Student: I want to learn what makes a nanobody suit one particular target, a DUF465 domain-containing protein from an Acidobacteriota bacterium. Here are the two starting sequences, with residues numbered straight along each chain rather than by an antibody scheme.
Target: MELADPEIRNILLDESDEFLGLVRQHAGFECRLEELAKMPAPTEEEWIEEIQLKKHKLVLKDQMATLIRDYRREKLAVTH
Starting nanobody: EVQLVESGGGLVQAGGSLRLSCVASGITISNSLMAWYRQPPGNERDWVATILLVVKIYADSVKGRFTVSRDNAKNTLYLQMNSLEPEDTATYYCWDVMRNIWGQGTLVTVSS
Which surface of the target does the binder cover?

Tutor: It covers two helical stretches, one running from E15 to R32 and the other from I48 to Q63. The surface is mixed. F29, L53, V59 and L60 offer greasy patches, while D17, E18, R24, R32, E49 and K55 bring charge, and Q25, Q52, H56 and Q63 are polar. In the starting model, the binder's L33 (CDR1) and L52, L53, V55 and I57 (CDR2) pack here. W95 and M98 (CDR3) touch the target's Q63 and K55. The framework helps too: Y37 hydrogen-bonds to Q25, W47 packs against G21, R24 and Q25, and D60 forms a salt bridge with R24. One awkward spot is D46, which sits near the target's D17, a like charge. Every structure and every effect we discuss is computed; none has been measured.

Student: Let's begin in CDR2, with L52R/V55L. One edit brings in a positive charge, and the other lengthens a greasy side chain. How does the variant fare?

Tutor: It is predicted to impair binding, so the template stays as it was. In the template, L52 packs against the target's F29, L53 and H56, and V55 against F29, R32 and L53. The variant has no reliable modelled pose, so its new contacts can't be read. A likely reason is that arginine's charge sits poorly beside F29 and L53, but the pair can't tell us which edit does the harm.

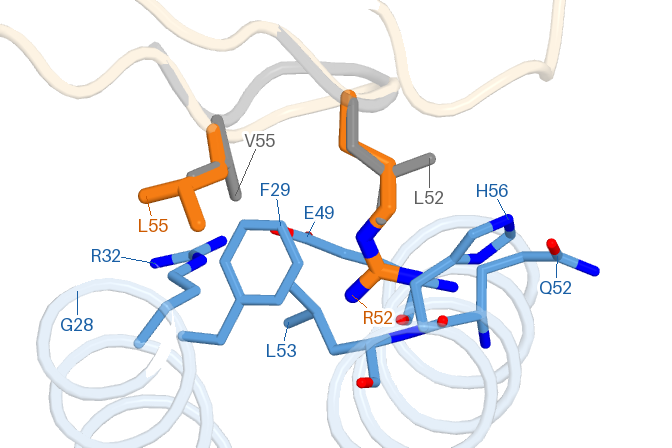
Close-up of L52R/V55L, laid onto the earlier design's pose, with the old side chains gray, the new ones orange and target residues including F29, R32, L53 and H56 blue. Here and below, any dashes link polar atoms that lie close in one sampled model; the text follows the consensus of the predictions, so the two can differ.

Student: What if both positions stay greasy, as in L52I/V55A?

Tutor: This variant is also disfavored by the calculation, and the template is kept. The same two sets of contacts are at stake, and again no dependable pose shows what replaces them. Alanine is much smaller than valine, so lost packing around F29, R32 and L53 is a plausible cause. Isoleucine's different shape at 52 could matter as well, and the two effects are not separated here.

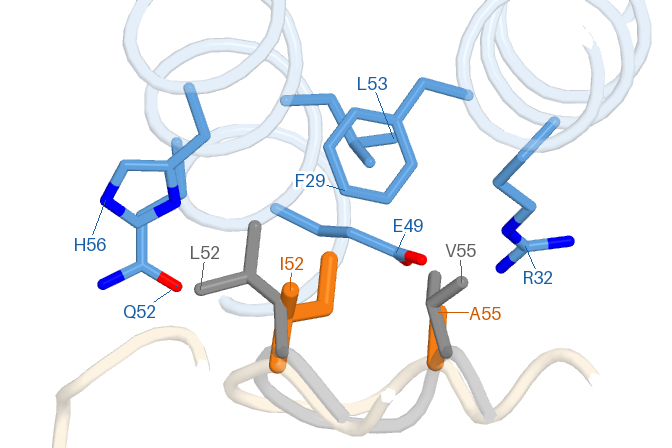
Close-up of L52I/V55A beside the target's F29, R32, L53 and H56.

Student: Now CDR1. L33Y swaps a leucine for a larger, aromatic side chain with a hydroxyl. Does it help?

Tutor: No, the edit is predicted to be damaging, and L33 remains in the template. That leucine packs against the target's F29, H56 and L60, bridging the two helices. The model of Y33 is too uncertain to show where the ring goes. Tyrosine may simply be too bulky for a space that leucine fills.

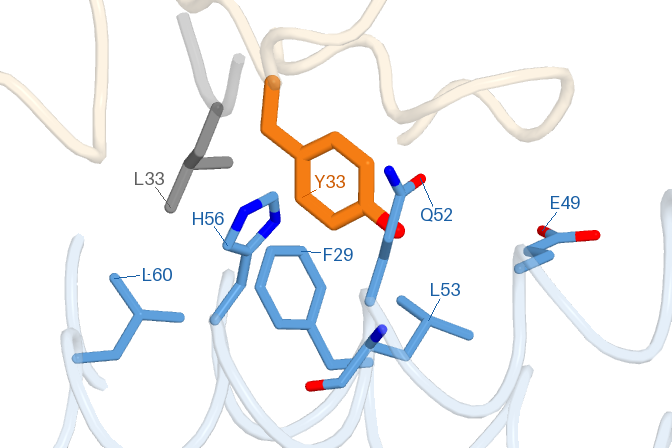
Close-up of L33Y beside the target's F29, L53, H56 and L60.

Student: Then consider A35L/L52F, which enlarges one side chain in CDR1 and another in CDR2.

Tutor: The calculation predicts weaker binding for this pair, so neither edit is carried forward. A35 makes only slight contact with the target's Q25, whereas L52 packs on F29, L53 and H56. With no trustworthy pose for the variant, we can't see how the larger groups settle. Crowding is a reasonable guess, though either edit could be responsible.

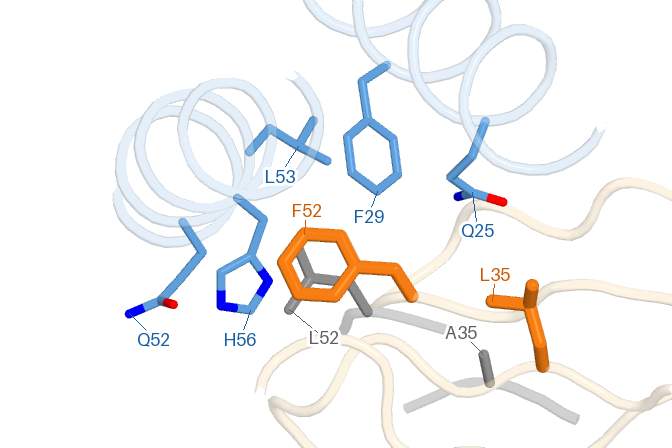
Close-up of A35L/L52F beside the target's Q25, F29, L53 and H56.

Student: Back to position 33, this time going smaller with L33V. Would valine do?

Tutor: Valine is predicted to bind more weakly than leucine here, and the template doesn't change. The contacts at risk are again those with F29, H56 and L60, and the new pose is not clear enough to list any replacements. Since a bigger side chain and a smaller one both lose out, leucine's size seems to suit this spot.

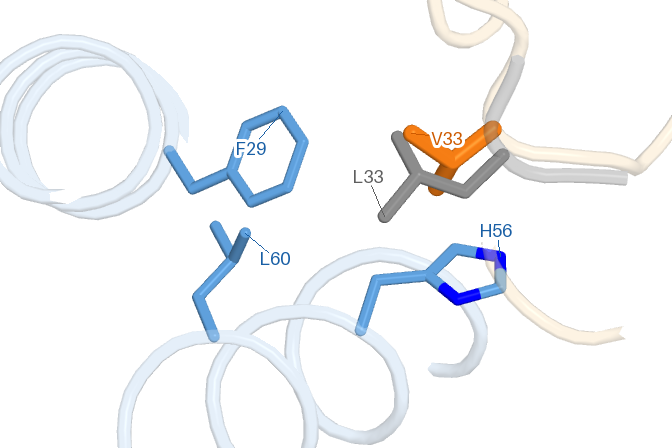
Close-up of L33V beside the target's F29, H56 and L60.

Student: I57V trims a CDR2 side chain by one carbon. What does that do?

Tutor: It is predicted to be tolerated, with binding about the same, so the template keeps I57. Isoleucine packs on the target's Q25 and G28; valine packs on Q25 and R24 instead. Elsewhere, L33 loses its contact with L60 and W95 its contact with Q63. Both side chains are greasy and similar in size, which probably explains the small effect.

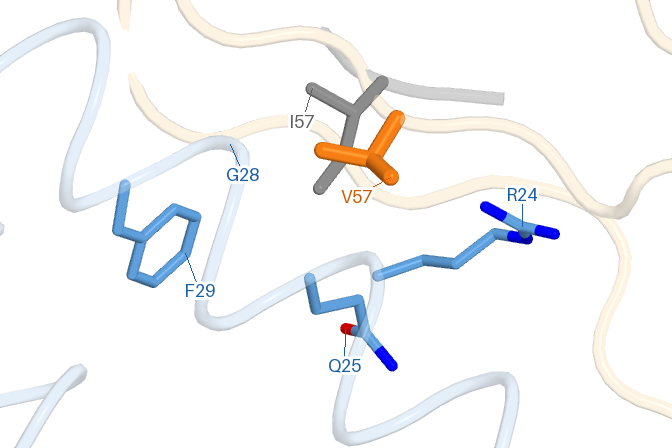
Close-up of I57V beside the target's R24, Q25, G28 and F29.

Student: In CDR3, M98Q replaces a greasy side chain with a polar, uncharged one. Is that a sensible trade?

Tutor: It is predicted to improve binding, and the template now carries Q98. M98 packed against the target's K55, while Q98 packs against V59. Other contacts shift too: Y37 now touches E18, V55 touches E49 and I57 touches F29, but V55 loses R32 and D60 loses its salt bridge with R24. Glutamine may suit this partly polar surface better than methionine, though the mixed gains and losses don't settle the reason.

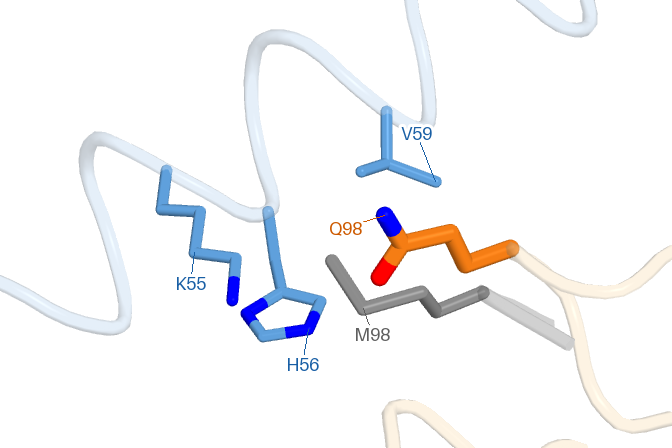
Close-up of M98Q beside the target's K55, H56 and V59.

Student: With Q98 in place, what about N31S in CDR1, one small polar side chain for another?

Tutor: The predicted effect is neutral, and N31 stays in the template. Asparagine only grazes the target's Q52 and H56, and serine does the same. With so little contact to begin with, there is probably not much to win or lose.

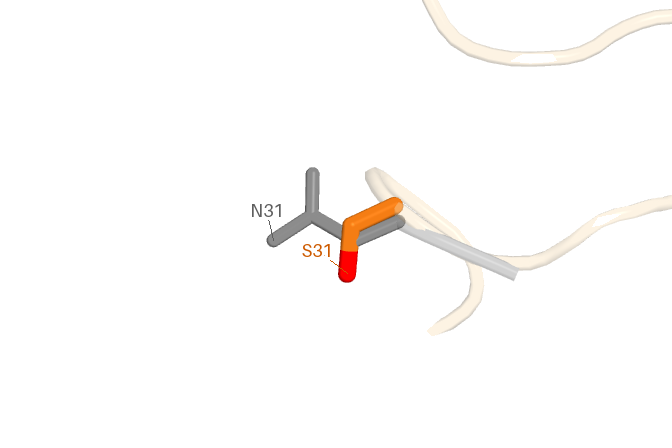
Close-up of N31S, with no target residue close enough to be drawn.

Student: L52Y/L53F puts two aromatic rings side by side in CDR2. Could they grip the greasy patch?

Tutor: This variant is predicted to be severely damaging, and the template is unchanged. In the current template, L52 packs on the target's F29, Q52, L53 and H56, and L53 packs on Q52. The variant yields no pose worth trusting, so the fate of those contacts is unknown. Two bulky rings may be more than the space allows, but the result belongs to the pair.

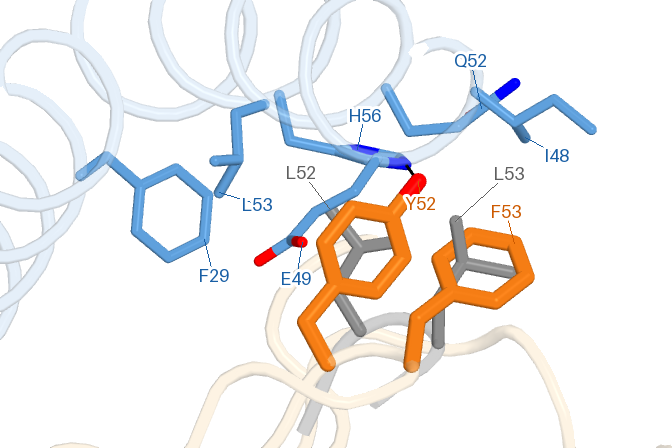
Close-up of L52Y/L53F beside the target's F29, E49, Q52, L53 and H56.

Student: L52K tests position 52 alone, with a long, positively charged side chain. How is it judged?

Tutor: The edit is strongly disfavored by the calculation, and L52 is retained. This time nothing else changes, so the large predicted loss can be pinned on lysine. The leucine it replaces touches F29, Q52, L53 and H56, and the variant's own pose is unclear. A charge placed against F29 and L53 would have to give up water for greasy neighbors, which likely costs more than it returns.

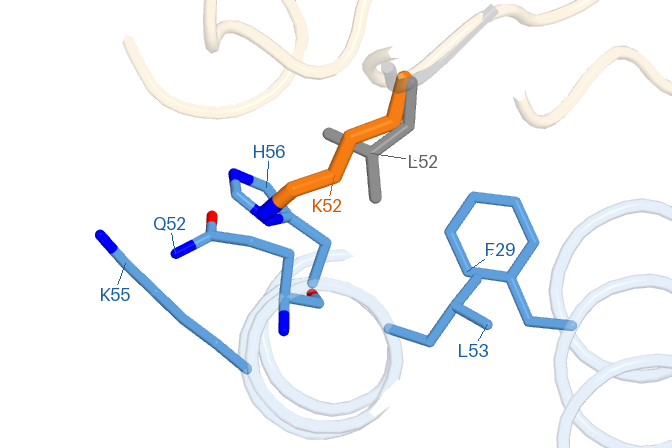
Close-up of L52K, laid onto the earlier design's pose, beside the target's F29, Q52, L53, K55 and H56.

Student: And N31A, which removes the polar group at position 31 altogether?

Tutor: Alanine is predicted to be tolerated, with no clear change, so the template still has N31. The slight contact with the target's H56 remains, and the one with Q52 goes. Asparagine, serine and alanine all come out alike, which suggests that this position contributes little.

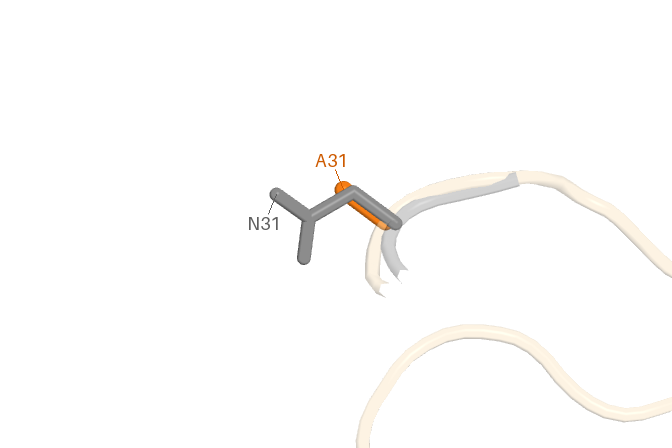
Close-up of N31A, with no target residue close enough to be drawn.

Student: L52I/N100F pairs a subtle change in CDR2 with a large aromatic in CDR3. Does the new ring pay its way?

Tutor: Not in this combination, which is predicted to impair binding; the template stands. F100 does pack on the target's Q63, T66 and L67, where N100 barely met Q63. But I52 keeps only F29 and H56, losing Q52 and L53, and E44 loses its hydrogen bond to the backbone of D17. The poorer packing at 52 may outweigh the new aromatic contacts, although the two edits were not tested apart.

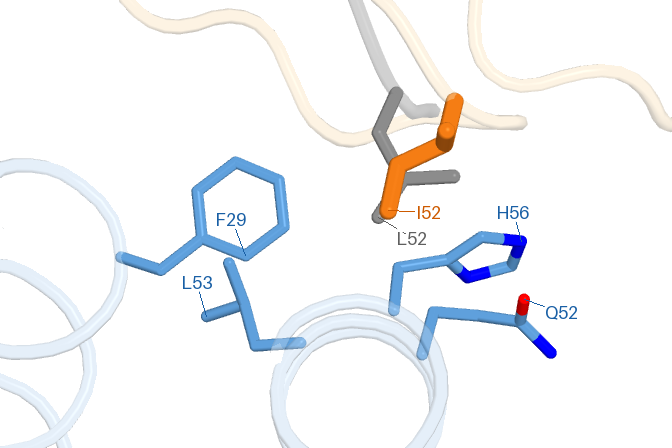
Close-up of L52I beside the target's F29, Q52, L53 and H56.

Student: Next comes V54S/V97I, a polar swap in CDR2 with a slightly larger greasy side chain in CDR3.

Tutor: The pair is predicted to be advantageous, and both edits join the template. S54 makes the same faint contact with the target's E49 as V54 did. I97 keeps its backbone hydrogen bond to Q63 and adds side-chain packing on L60 and Q63, while V55 regains R32. The extra greasy surface at 97 is the likelier source of the gain, but the variant doesn't isolate it.

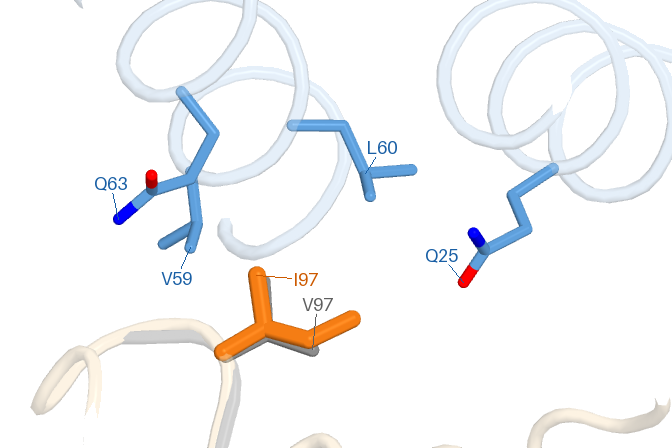
Close-up of V97I beside the target's Q25, V59, L60 and Q63.

Student: A35T/L53N makes two positions more polar. Does the interface suffer?

Tutor: Binding is predicted to hold roughly steady, so the template keeps A35 and L53. T35 still just brushes the target's Q25, and N53 only skims Q52, where L53 packed. W95 gains E18, while V55 loses R32 and I97 loses both L60 and its backbone bond to Q63. L53 faces polar Q52, which may be why a polar side chain is acceptable there. Even so, the listed losses would suggest a worse result than the one predicted.

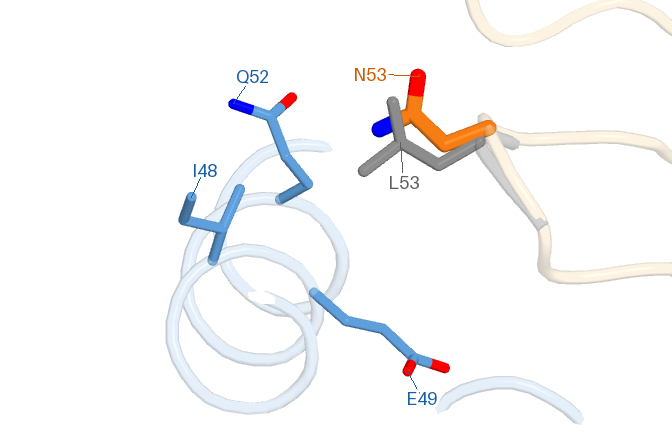
Close-up of L53N beside the target's I48, E49 and Q52.

Student: T50S/I57L trims one CDR2 side chain and reshapes another. What is the verdict?

Tutor: This variant is predicted to bind more tightly, and the template takes up both edits. S50 keeps the hydrogen bond and the packing with the target's Q25, though it drops T50's contact with F29. L57 packs on Q25, G28 and F29, adding G28 to what I57 reached. V55 gains F29 but gives up R32 and L53. Leucine's shape may reach this patch better, yet the credit has to be shared with T50S.

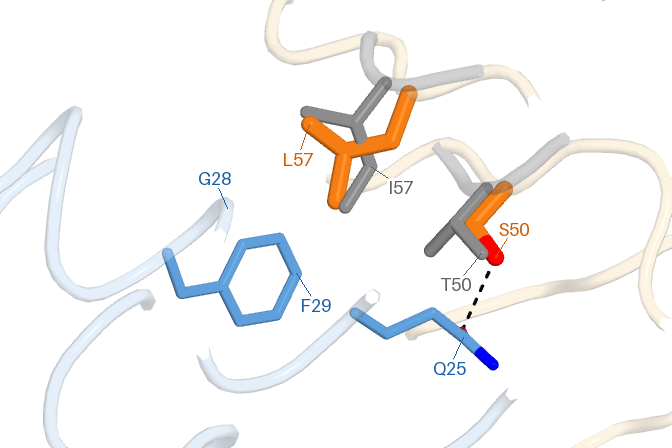
Close-up of T50S/I57L beside the target's Q25, G28 and F29.

Student: I97N/Q98E brings polarity and a negative charge to CDR3, close to the target's K55. Is that a good match?

Tutor: The pair is predicted to be highly damaging, and the template keeps I97 and Q98. On paper it gains polar contacts: N97 hydrogen-bonds to H56 and Q63, and E98 forms a salt bridge with K55. Yet N97 no longer packs on L60, and Y37 and R45 both lose their contacts with E18. Swapping greasy isoleucine for polar asparagine probably costs more than the new bonds repay, although the two edits can't be separated.

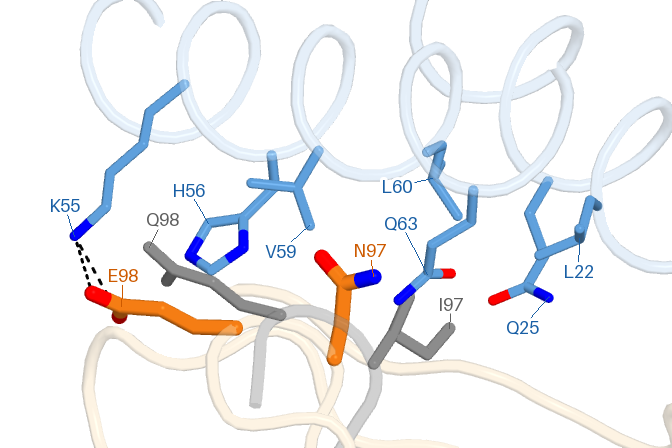
Close-up of I97N/Q98E beside the target's K55, H56, V59, L60 and Q63.

Student: So which design comes out on top?

Tutor: It is the template that carries T50S, V54S, I57L, V97I and M98Q. It is predicted to bind much more tightly than the starting nanobody, though its modelled interface earns only moderate confidence.
Best design: EVQLVESGGGLVQAGGSLRLSCVASGITISNSLMAWYRQPPGNERDWVASILLSVKLYADSVKGRFTVSRDNAKNTLYLQMNSLEPEDTATYYCWDIQRNIWGQGTLVTVSS

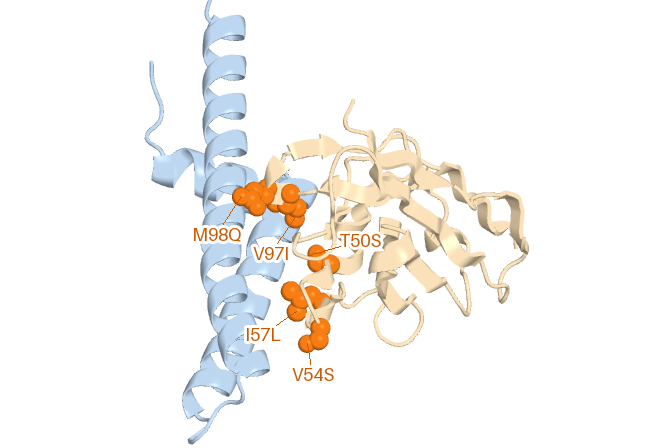
The whole complex, with the target pale blue, the binder pale orange and the side chains that differ from the start shown as orange spheres.

Student: What does this target want from a binder, then?

Tutor: The predictions favor a greasy core with polar contacts around it. Leucine is the best choice tried at 33 and 52, where it meets F29 and H56, plus L60 from 33 and L53 from 52. At 33, both tyrosine and valine fall short. At 52, lysine alone is strongly disfavored, and every variant with arginine, isoleucine, phenylalanine or tyrosine there also loses, though those came with partners. Position 55 seems to want a mid-sized greasy side chain such as valine, but its alternatives were only tried alongside changes at 52.

At 57, greasy side chains work: valine matches isoleucine, and leucine appears in a favored pair. Position 97 seems to prefer isoleucine, packed near V59, L60 and Q63, and polar asparagine is best avoided. At 98, neutral glutamine is favored over methionine, while glutamate appears only in a badly disfavored pair, despite its salt bridge with K55. Serine at 50 keeps the hydrogen bond to Q25. Positions 31 and 35 touch little, and 31 accepts small changes freely. Y37, W47 and W95 also hold the modelled interface, but no edit tests them. Above all, the predictions advise against trading a well-packed greasy side chain for a charge, or for a new polar bond that looks attractive on its own.